The target is an AraC family transcriptional regulator from Bacillota, or possibly one domain of it. Its site is mostly helical, with valines lying among charged side chains.

Target sequence: MRIDRIMFKVEQVRKGLSVTENAERSGLSRCTVTAVKNGKSCSRQTAEKLVSVLGEGIMENGERYGTHS

Starting antibody Fv: VH: EVQLVQSGAEVKKPGASVKVSCKASGYTDDDYSIYWVRQAPGQGLEWIGEILTQLGITNFNEKFKSRATLTVDTSTSTAYLELSSLRSEDTAVYYCARPYDGDYWGQGTLVTVSS VL: DIQMTQSPSSLSASVGDRVTITCKASQNIGRQLAWFQQKPGKAPKGLIYSASFLQSGVPSRFSGSGSGTDFTLTISSLQPEDFATYYCQQYNNLPWTFGQGTKVEIK

In silico complex, binder last:
């Protein structure tokens, strides 16, 4: 799964979340959150957890599901 | 502790502009957003738009996009909302806010538009 | 725009009552929903984020649930300081939008 690195940063800033707070809310390790923030690909499960915190807008265009706004 | 302090109440005539300031203190120099909400007397909350300070990205509710300008002066940690072509229905308390742990809100700025 | 509809618009309750407020989104917002409390003449105060997580310093009598389109705020035992207006807010899609509010009054 590919996360849009720019939209990831945008959504963290918009929602007032540090990497640590994102990790706590998503149930991921801080290392995992940092790796994805820095452009590492991730499993579907990891992407779903990040989307639950940051929203569908963090997915790369070909990876997004069911959101138009 | 994070604090947002807004400029004082304004009285304007229809067609004028208003510029409301929102000074942030207690922040680090990290990226953050400031968003603006208004509340007309006896009414609910209406989101106007946001500015992401370090990225310089602005987003607006389409209702305000043609009349609203959001800026930030990073040297003073002060955000500004400017609303032009004021009408009587723009009379409201205008709030700035930052998302974080219950959101930090300014005290509100009453803008009254009357002929 | 995503419309947020709260029920009820107002309610009367006594100290100690269990209060339930619902919020319905016009489309799926996942769990990107917050609850705010506002007292007259004051700025709103955040209570709940991500549908169910309490903000720091919020009493445990407040709880939130739901995902998708249907969300609930519950106050398990109403206290005198809880008489206020409550708003839900979605932050899934721009523009952010608020419910119309639910006024909780003393019976």
């Amino acid at each position: 799964m590919r996360i849009d690195r720019i939209m990831f940063k945008v959504e963290q800033v918009r929602k007032g979340l540090s990497v640590t707070e994102n990790a706590e809310r998503s149930g991921l390790s801080r290392c995992t959150v940092t790796a994805v923030k820095n452009g590492k690909s991730c499993s579907r499960q990891t992407a779903e957890k990040l989307v639950s915190v940051l929203g569908e807008g963090i997915m790369e265009n070909g990876e997004r599901y069911g959101t138009h706004s | 502790e994070v604090q947002l302090v807004q400029s004082g109440a304004e009285v304007k005539k229809p067609g004028a502009s208003v510029k409301v300031s929102c000074k942030a203190s207690g922040y680090t120099d990290d990226d953050y957003s400031i968003y603006w909400v208004r509340q007309a007397p006896g009414q609910g909350l209406e989101w106007i738009g946001e500015i992401l300070t370090q990225l310089g990205i602005t987003n607006f509710n389409e209702k305000f996009k043609s009349r609203a300008t959001l800026t930030v002066d990073t040297s003073t940690s002060t955000a500004y909302l400017e609303l032009s072509s004021l009408r009587s229905e723009d009379t409201a308390v205008y709030y700035c806010a930052r998302p974080y742990d219950g959101d930090y809100w300014g005290q509100g700025t009453l803008v009254t538009v009357s002929s | 725009d995503i419309q947020m509809t709260q029920s009820p618009s107002s309610l009367s309750a006594s100290v100690g009552d269990r209060v339930t407020i619902t919020c319905k989104a016009s489309q799926n917002i996942g769990r990107q929903l917050a609850w705010f409390q506002q007292k007259p003449g004051k700025a709103p105060k955040g209570l709940i984020y991500s549908a169910s997580f309490l903000q720091s310093g919020v009493p445990s009598r407040f709880s939130g649930s739901g995902s998708g389109t249907d969300f609930t705020l519950t106050i398990s035992s109403l206290q005198p300081e809880d008489f206020a207006t409550y708003y839900c807010q979605q932050y899934n899609n721009l523009p952010w939008t608020f419910g119309q509010g639910t006024k909780v009054e003393i019976k």

Numbering runs sequentially along each chain, not by an antibody scheme. Every structure and effect here comes from computational prediction, not measurement.

At the start, heavy-chain Leu52 and Leu55 cover target Val10 and Val13. Target Arg14 meets heavy-chain Glu50 and light-chain Trp96, while target Lys15 meets light-chain Gln32 and Tyr91. Each round mutates the baseline, the best design so far.

## Round 1: heavy-chain Leu55Phe

In the presence of Leu55Phe, predicted binding appears diminished. Leucine rests against target Lys9 and Val10, whereas the phenylalanine variant cannot be placed reliably, leaving the cause open. Leucine stays.

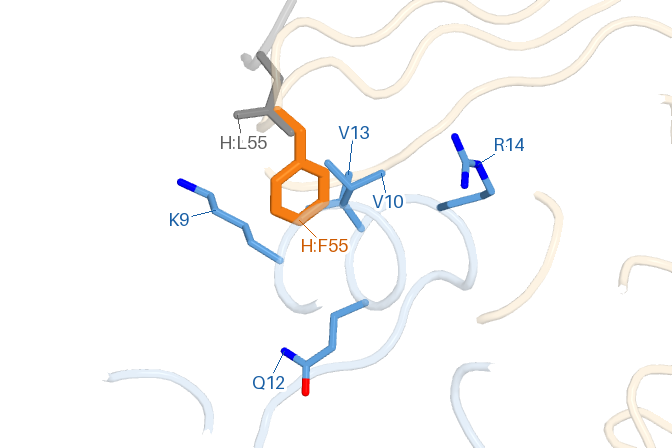
Heavy-chain Leu55Phe overlaid on the baseline pose, with the old side chain gray, the new one orange, and target residues including Lys9, Val10 and Val13 blue. In every panel, a dashed line is a polar contact in that particular model; the description keeps to bonds found in a majority of the models.

## Round 2: light-chain Phe53Trp

Phe53Trp is likely a setback and is dropped. Phenylalanine has no consistent target contact, and the tryptophan variant's pose is uncertain, so contacts do not explain the loss.

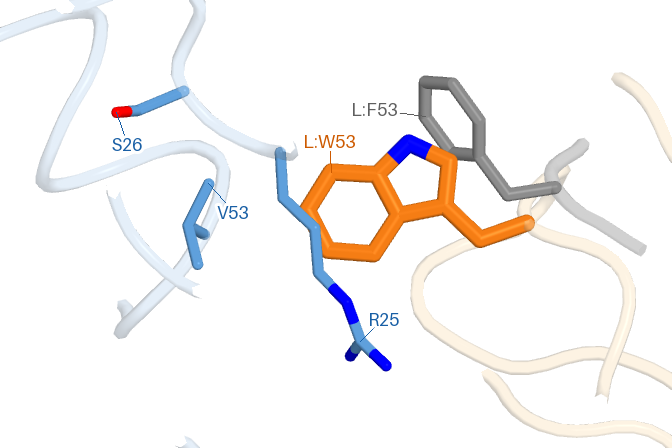
Light-chain Phe53Trp overlaid on the baseline pose, with target Arg25, Ser26 and Val53.

## Round 3: light-chain Gly30Tyr

Summary for Gly30Tyr: a predicted improvement, carried forward. Glycine makes no stable contact, while tyrosine just reaches target Ser52 and Glu56. Light-chain Phe53 and Leu94 also settle against target Arg25 and Arg14, respectively, so the benefit may be partly indirect.

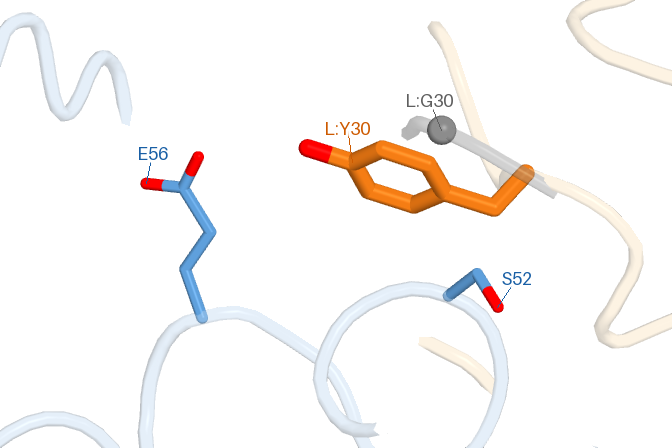
Light-chain Gly30Tyr with target Ser52 and Glu56.

## Round 4: light-chain Gln32Gly

With Gln32Gly, modelled binding appears greatly diminished. Glutamine hydrogen-bonds to target Lys15 and lies against target Val53. The variant has no dependable pose, plausibly because glycine offers neither the amide nor the packing surface.

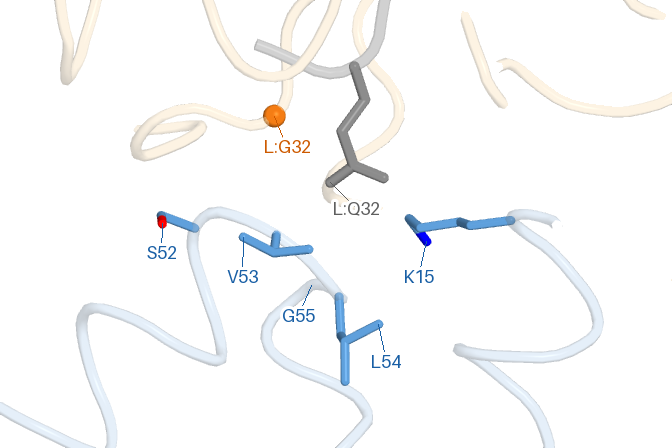
Light-chain Gln32Gly with target Lys15, Ser52 and Val53.

## Round 5: heavy-chain Leu52Pro

Leu52Pro is likely a major setback. Leucine gives target Val10 and Val13 a nonpolar partner. Proline may remove that cover or distort the CDR-H2 loop, though the variant's structure is too uncertain to tell.

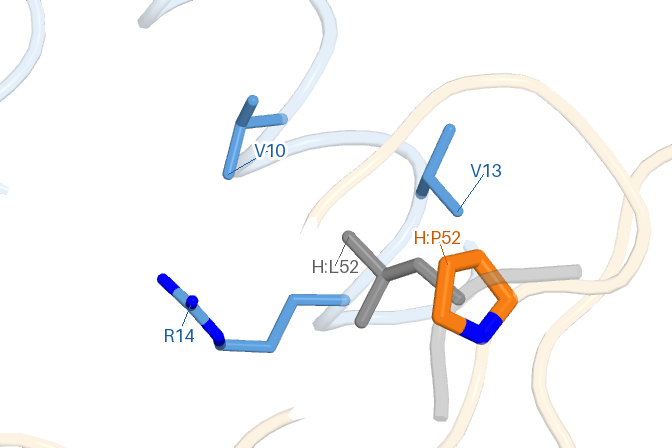
Heavy-chain Leu52Pro overlaid on the baseline pose, with target Val10, Val13 and Arg14.

## Round 6: heavy-chain Tyr32Ile

Summary for Tyr32Ile: a large predicted setback. Tyrosine only grazes target Val13, yet isoleucine leaves the complex poorly defined. So light a contact hardly explains this; the ring may instead support its own loop.

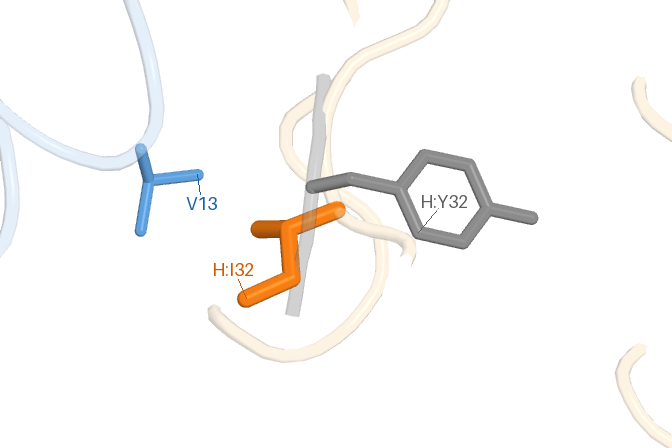
Heavy-chain Tyr32Ile overlaid on the baseline pose, with target Val13.

## Round 7: light-chain Tyr49Phe

In the presence of Tyr49Phe, predicted binding appears enhanced, and the baseline takes the mutation. Without its hydroxyl, this framework ring goes from resting on target Arg25 to brushing it. Meanwhile, light-chain Arg31 gains hydrogen bonds to target Ser52, and heavy-chain Leu55 reaches target Val13, suggesting a better overall seating.

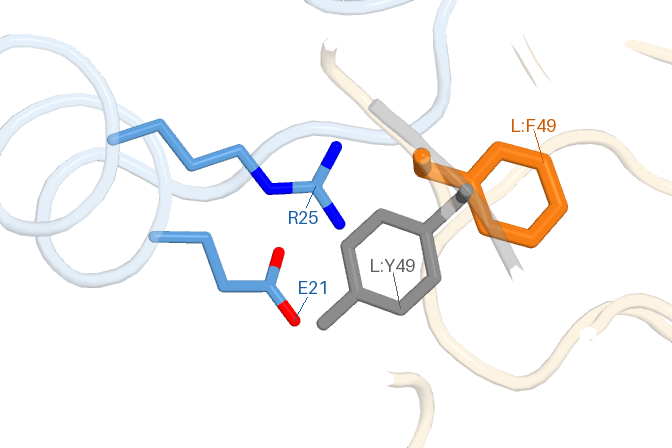
Light-chain Tyr49Phe with target Glu21 and Arg25.

## Round 8: heavy-chain Asn59Phe

Asn59Phe is likely a severe setback. Asparagine makes only marginal contact with target Arg14. The variant yields no trustworthy pose, but a bulky ring might crowd that arginine or its partners.

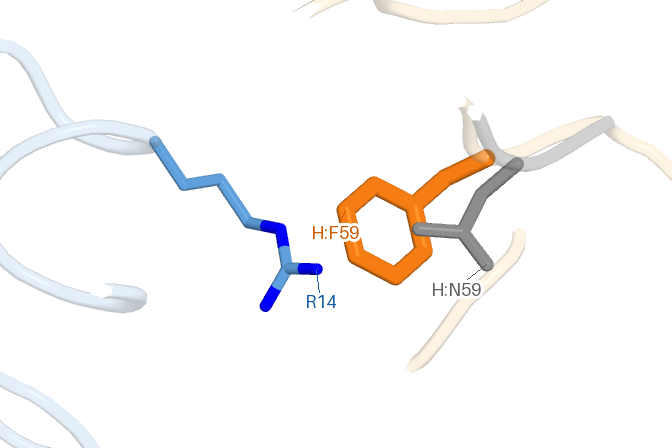
Heavy-chain Asn59Phe overlaid on the baseline pose, with target Arg14.

## Round 9: light-chain Tyr91Glu

Summary for Tyr91Glu: a computed setback. The backbone hydrogen bond to target Lys15 survives, but the ring's packing on that lysine disappears. Hydrogen bonds from heavy-chain Ser33 to target Val13 and from light-chain Arg31 to target Ser52 also go. An opposite charge seems a poor substitute for aromatic surface here.

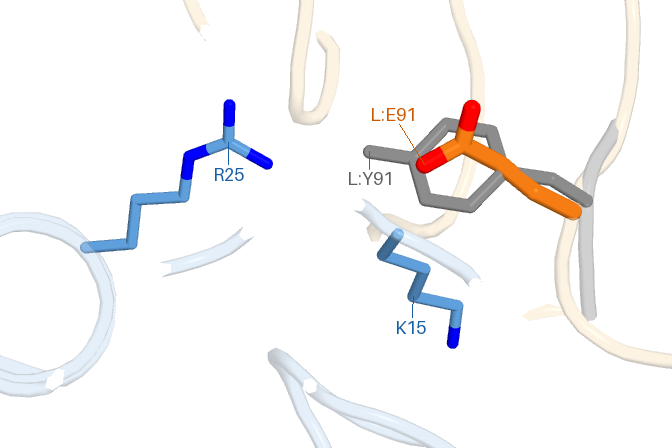
Light-chain Tyr91Glu with target Lys15 and Arg25.

## Round 10: light-chain Gln32Asn

With Gln32Asn, predicted binding appears sharply diminished. Glutamine now hydrogen-bonds to target Lys15 and the backbone of target Ser52 and Val53. Asparagine keeps the amide but is one carbon shorter, and no clear pose emerges. Together with the glycine result, this suggests that reach matters.

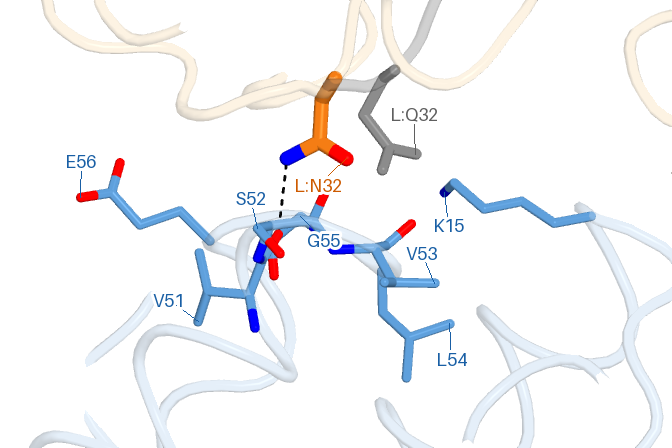
Light-chain Gln32Asn with target Lys15 and Val51 through Glu56.

## Round 11: light-chain Asn92Asp

Asn92Asp is likely a large setback. Asparagine merely skims target Gly55. The added negative charge might repel target Glu56, but the variant's placement is too doubtful to confirm that.

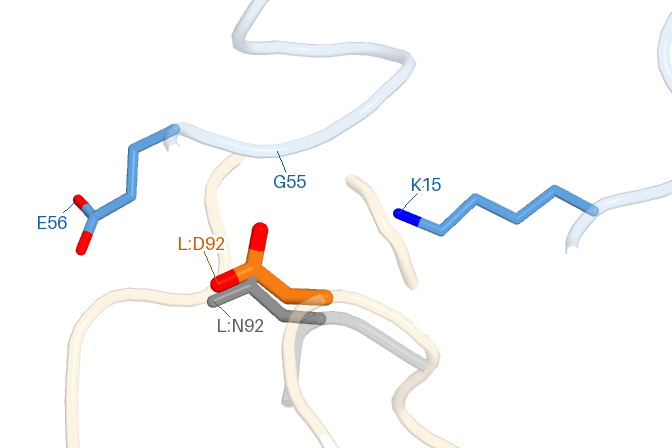
Light-chain Asn92Asp overlaid on the baseline pose, with target Lys15, Gly55 and Glu56.

## Round 12: heavy-chain Ser33Thr

Summary for Ser33Thr: a major predicted setback. Serine hydrogen-bonds to the backbone of target Val13 and Arg14. Threonine retains a hydroxyl yet gives no reliable pose, perhaps because its extra methyl has no room so near the target backbone.

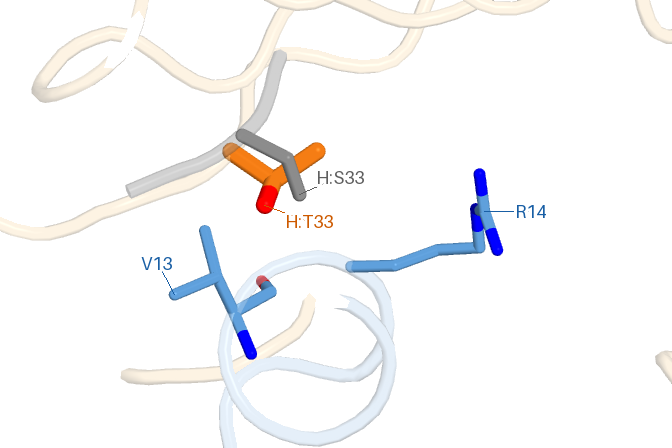
Heavy-chain Ser33Thr overlaid on the baseline pose, with target Val13 and Arg14.

## Round 13: heavy-chain Leu55Val

In the presence of Leu55Val, computed binding appears much weaker. Leucine spans target Lys9, Val10 and Val13. Valine is also nonpolar but may be too short to cover this patch; its own contacts remain unresolved.

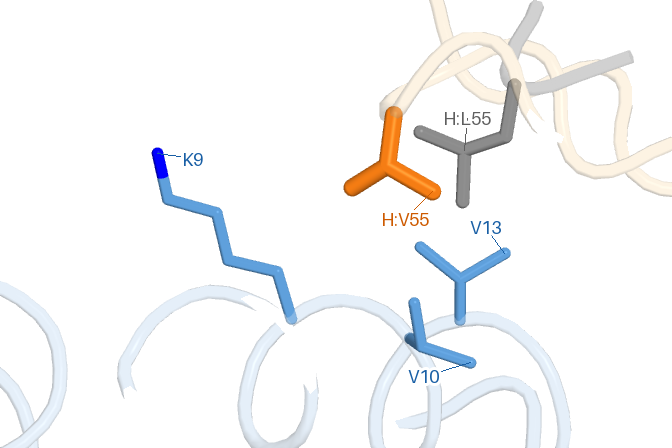
Heavy-chain Leu55Val with target Lys9, Val10 and Val13.

## Round 14: light-chain Arg31Ile

Arg31Ile is likely an improvement and joins the baseline. Isoleucine still lies against target Ser52 but gives up arginine's hydrogen bonds to that residue and the target Arg25 backbone. Light-chain Gln32 also loses its bond to target Val53, and heavy-chain Leu55 leaves target Val13. These losses do not explain the gain, though removing a positive charge near target Arg25 may help.

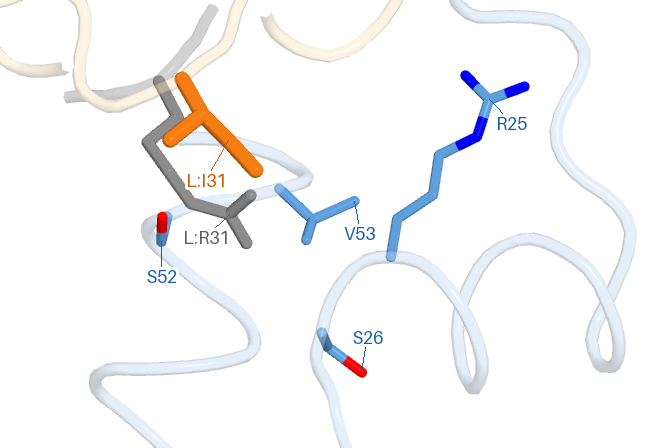
Light-chain Arg31Ile with target Arg25, Ser52 and Val53.

## Round 15: heavy-chain Leu52Gln

Summary for Leu52Gln: a large modelled setback. Leucine sits against target Val13, while the glutamine variant finds no convincing pose. A polar amide probably suits that valine poorly, and with proline also failing, both shape and nonpolar character seem to count.

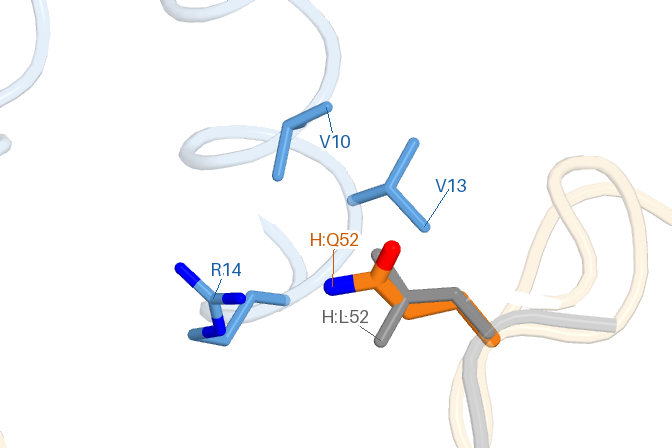
Heavy-chain Leu52Gln overlaid on the baseline pose, with target Val10, Val13 and Arg14.

## Round 16: light-chain Tyr30Lys

With Tyr30Lys, predicted binding appears greatly diminished. Both side chains lie against target Val51, Ser52 and Glu56, and lysine replaces the hydrogen bond to that glutamate with a salt bridge. Light-chain Leu94, however, loses target Arg14. The rigid ring may position the light chain better than a flexible charge does.

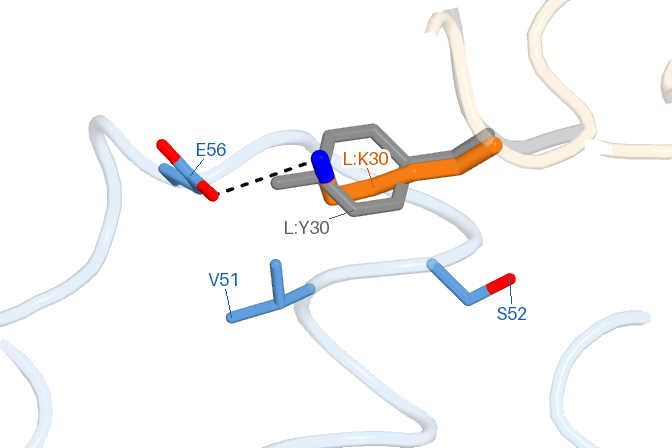
Light-chain Tyr30Lys with target Val51, Ser52 and Glu56.

## Round 17: light-chain Trp96Glu

Trp96Glu is likely a severe setback. Ring packing on target Arg14 becomes a salt bridge. Heavy-chain Ser33 loses its hydrogen bonds to the target backbone, and heavy-chain Asp31 its salt bridge to target Lys9. With heavy-chain Glu50 already available, the arginine may gain more from a broad aromatic face than from another acid.

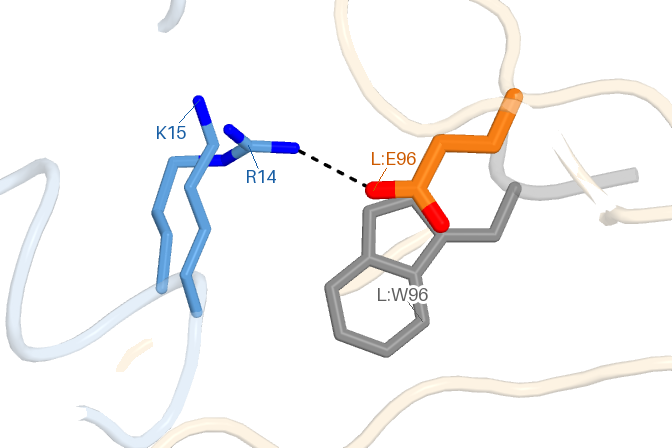
Light-chain Trp96Glu with target Arg14 and Lys15.

## Round 18: heavy-chain Leu55Phe

Summary for Leu55Phe on this baseline: a predicted improvement, which is kept. Leucine now contacts only target Val10, whereas phenylalanine covers target Lys9, Val10 and Val13. Heavy-chain Leu52 gains target Arg14, although heavy-chain Ser33 and Asp31 lose the same polar contacts as in round 17. Since this mutation loses in round 1, the intervening light-chain changes apparently make the larger ring useful.

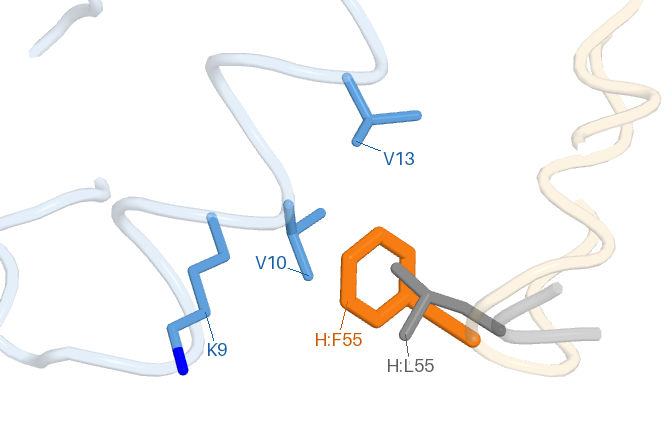
Heavy-chain Leu55Phe with target Lys9, Val10 and Val13.

## Best design and lessons

The best design carries light-chain Gly30Tyr + Arg31Ile + Tyr49Phe and heavy-chain Leu55Phe. It is predicted to be far better than the start, with a confidently modelled interface.

Final sequence: VH: EVQLVQSGAEVKKPGASVKVSCKASGYTDDDYSIYWVRQAPGQGLEWIGEILTQFGITNFNEKFKSRATLTVDTSTSTAYLELSSLRSEDTAVYYCARPYDGDYWGQGTLVTVSS VL: DIQMTQSPSSLSASVGDRVTITCKASQNIYIQLAWFQQKPGKAPKGLIFSASFLQSGVPSRFSGSGSGTDFTLTISSLQPEDFATYYCQQYNNLPWTFGQGTKVEIK

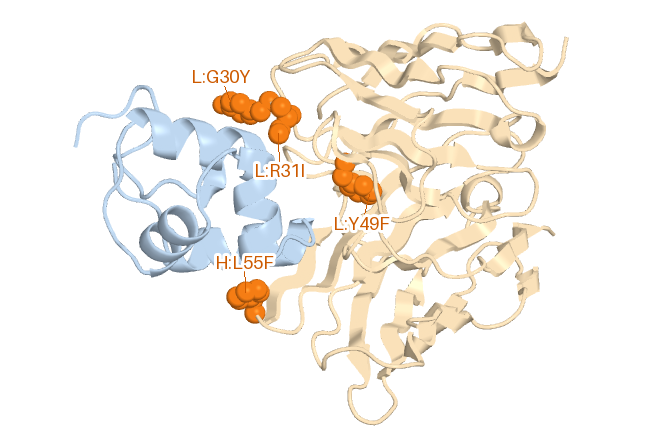
The final complex, with the target pale blue, the binder pale orange and the mutated side chains as orange spheres.

The predictions favor aromatic packing plus a polar partner around the target's Arg14 and Lys15. Light-chain Trp96 and heavy-chain Glu50 serve the arginine, while light-chain Tyr91 and the long amide of light-chain Gln32 serve the lysine.

They also favor sizable nonpolar side chains along target Lys9 through Arg14: leucine at heavy-chain 52 and, in the final light-chain setting, phenylalanine at heavy-chain 55. On the light chain, the preferences are tyrosine at 30 against target Val51, Ser52 and Glu56, isoleucine at 31, and phenylalanine at 49 and 53 near target Arg25.

The predictions argue against trading interface rings for charges, even when a salt bridge forms, and against shortening light-chain Gln32 or heavy-chain 55. Heavy-chain Tyr32, Ser33 and Asn59 and light-chain Asn92 also look best retained, since the one replacement tried at each is costly despite their small part in the final contacts.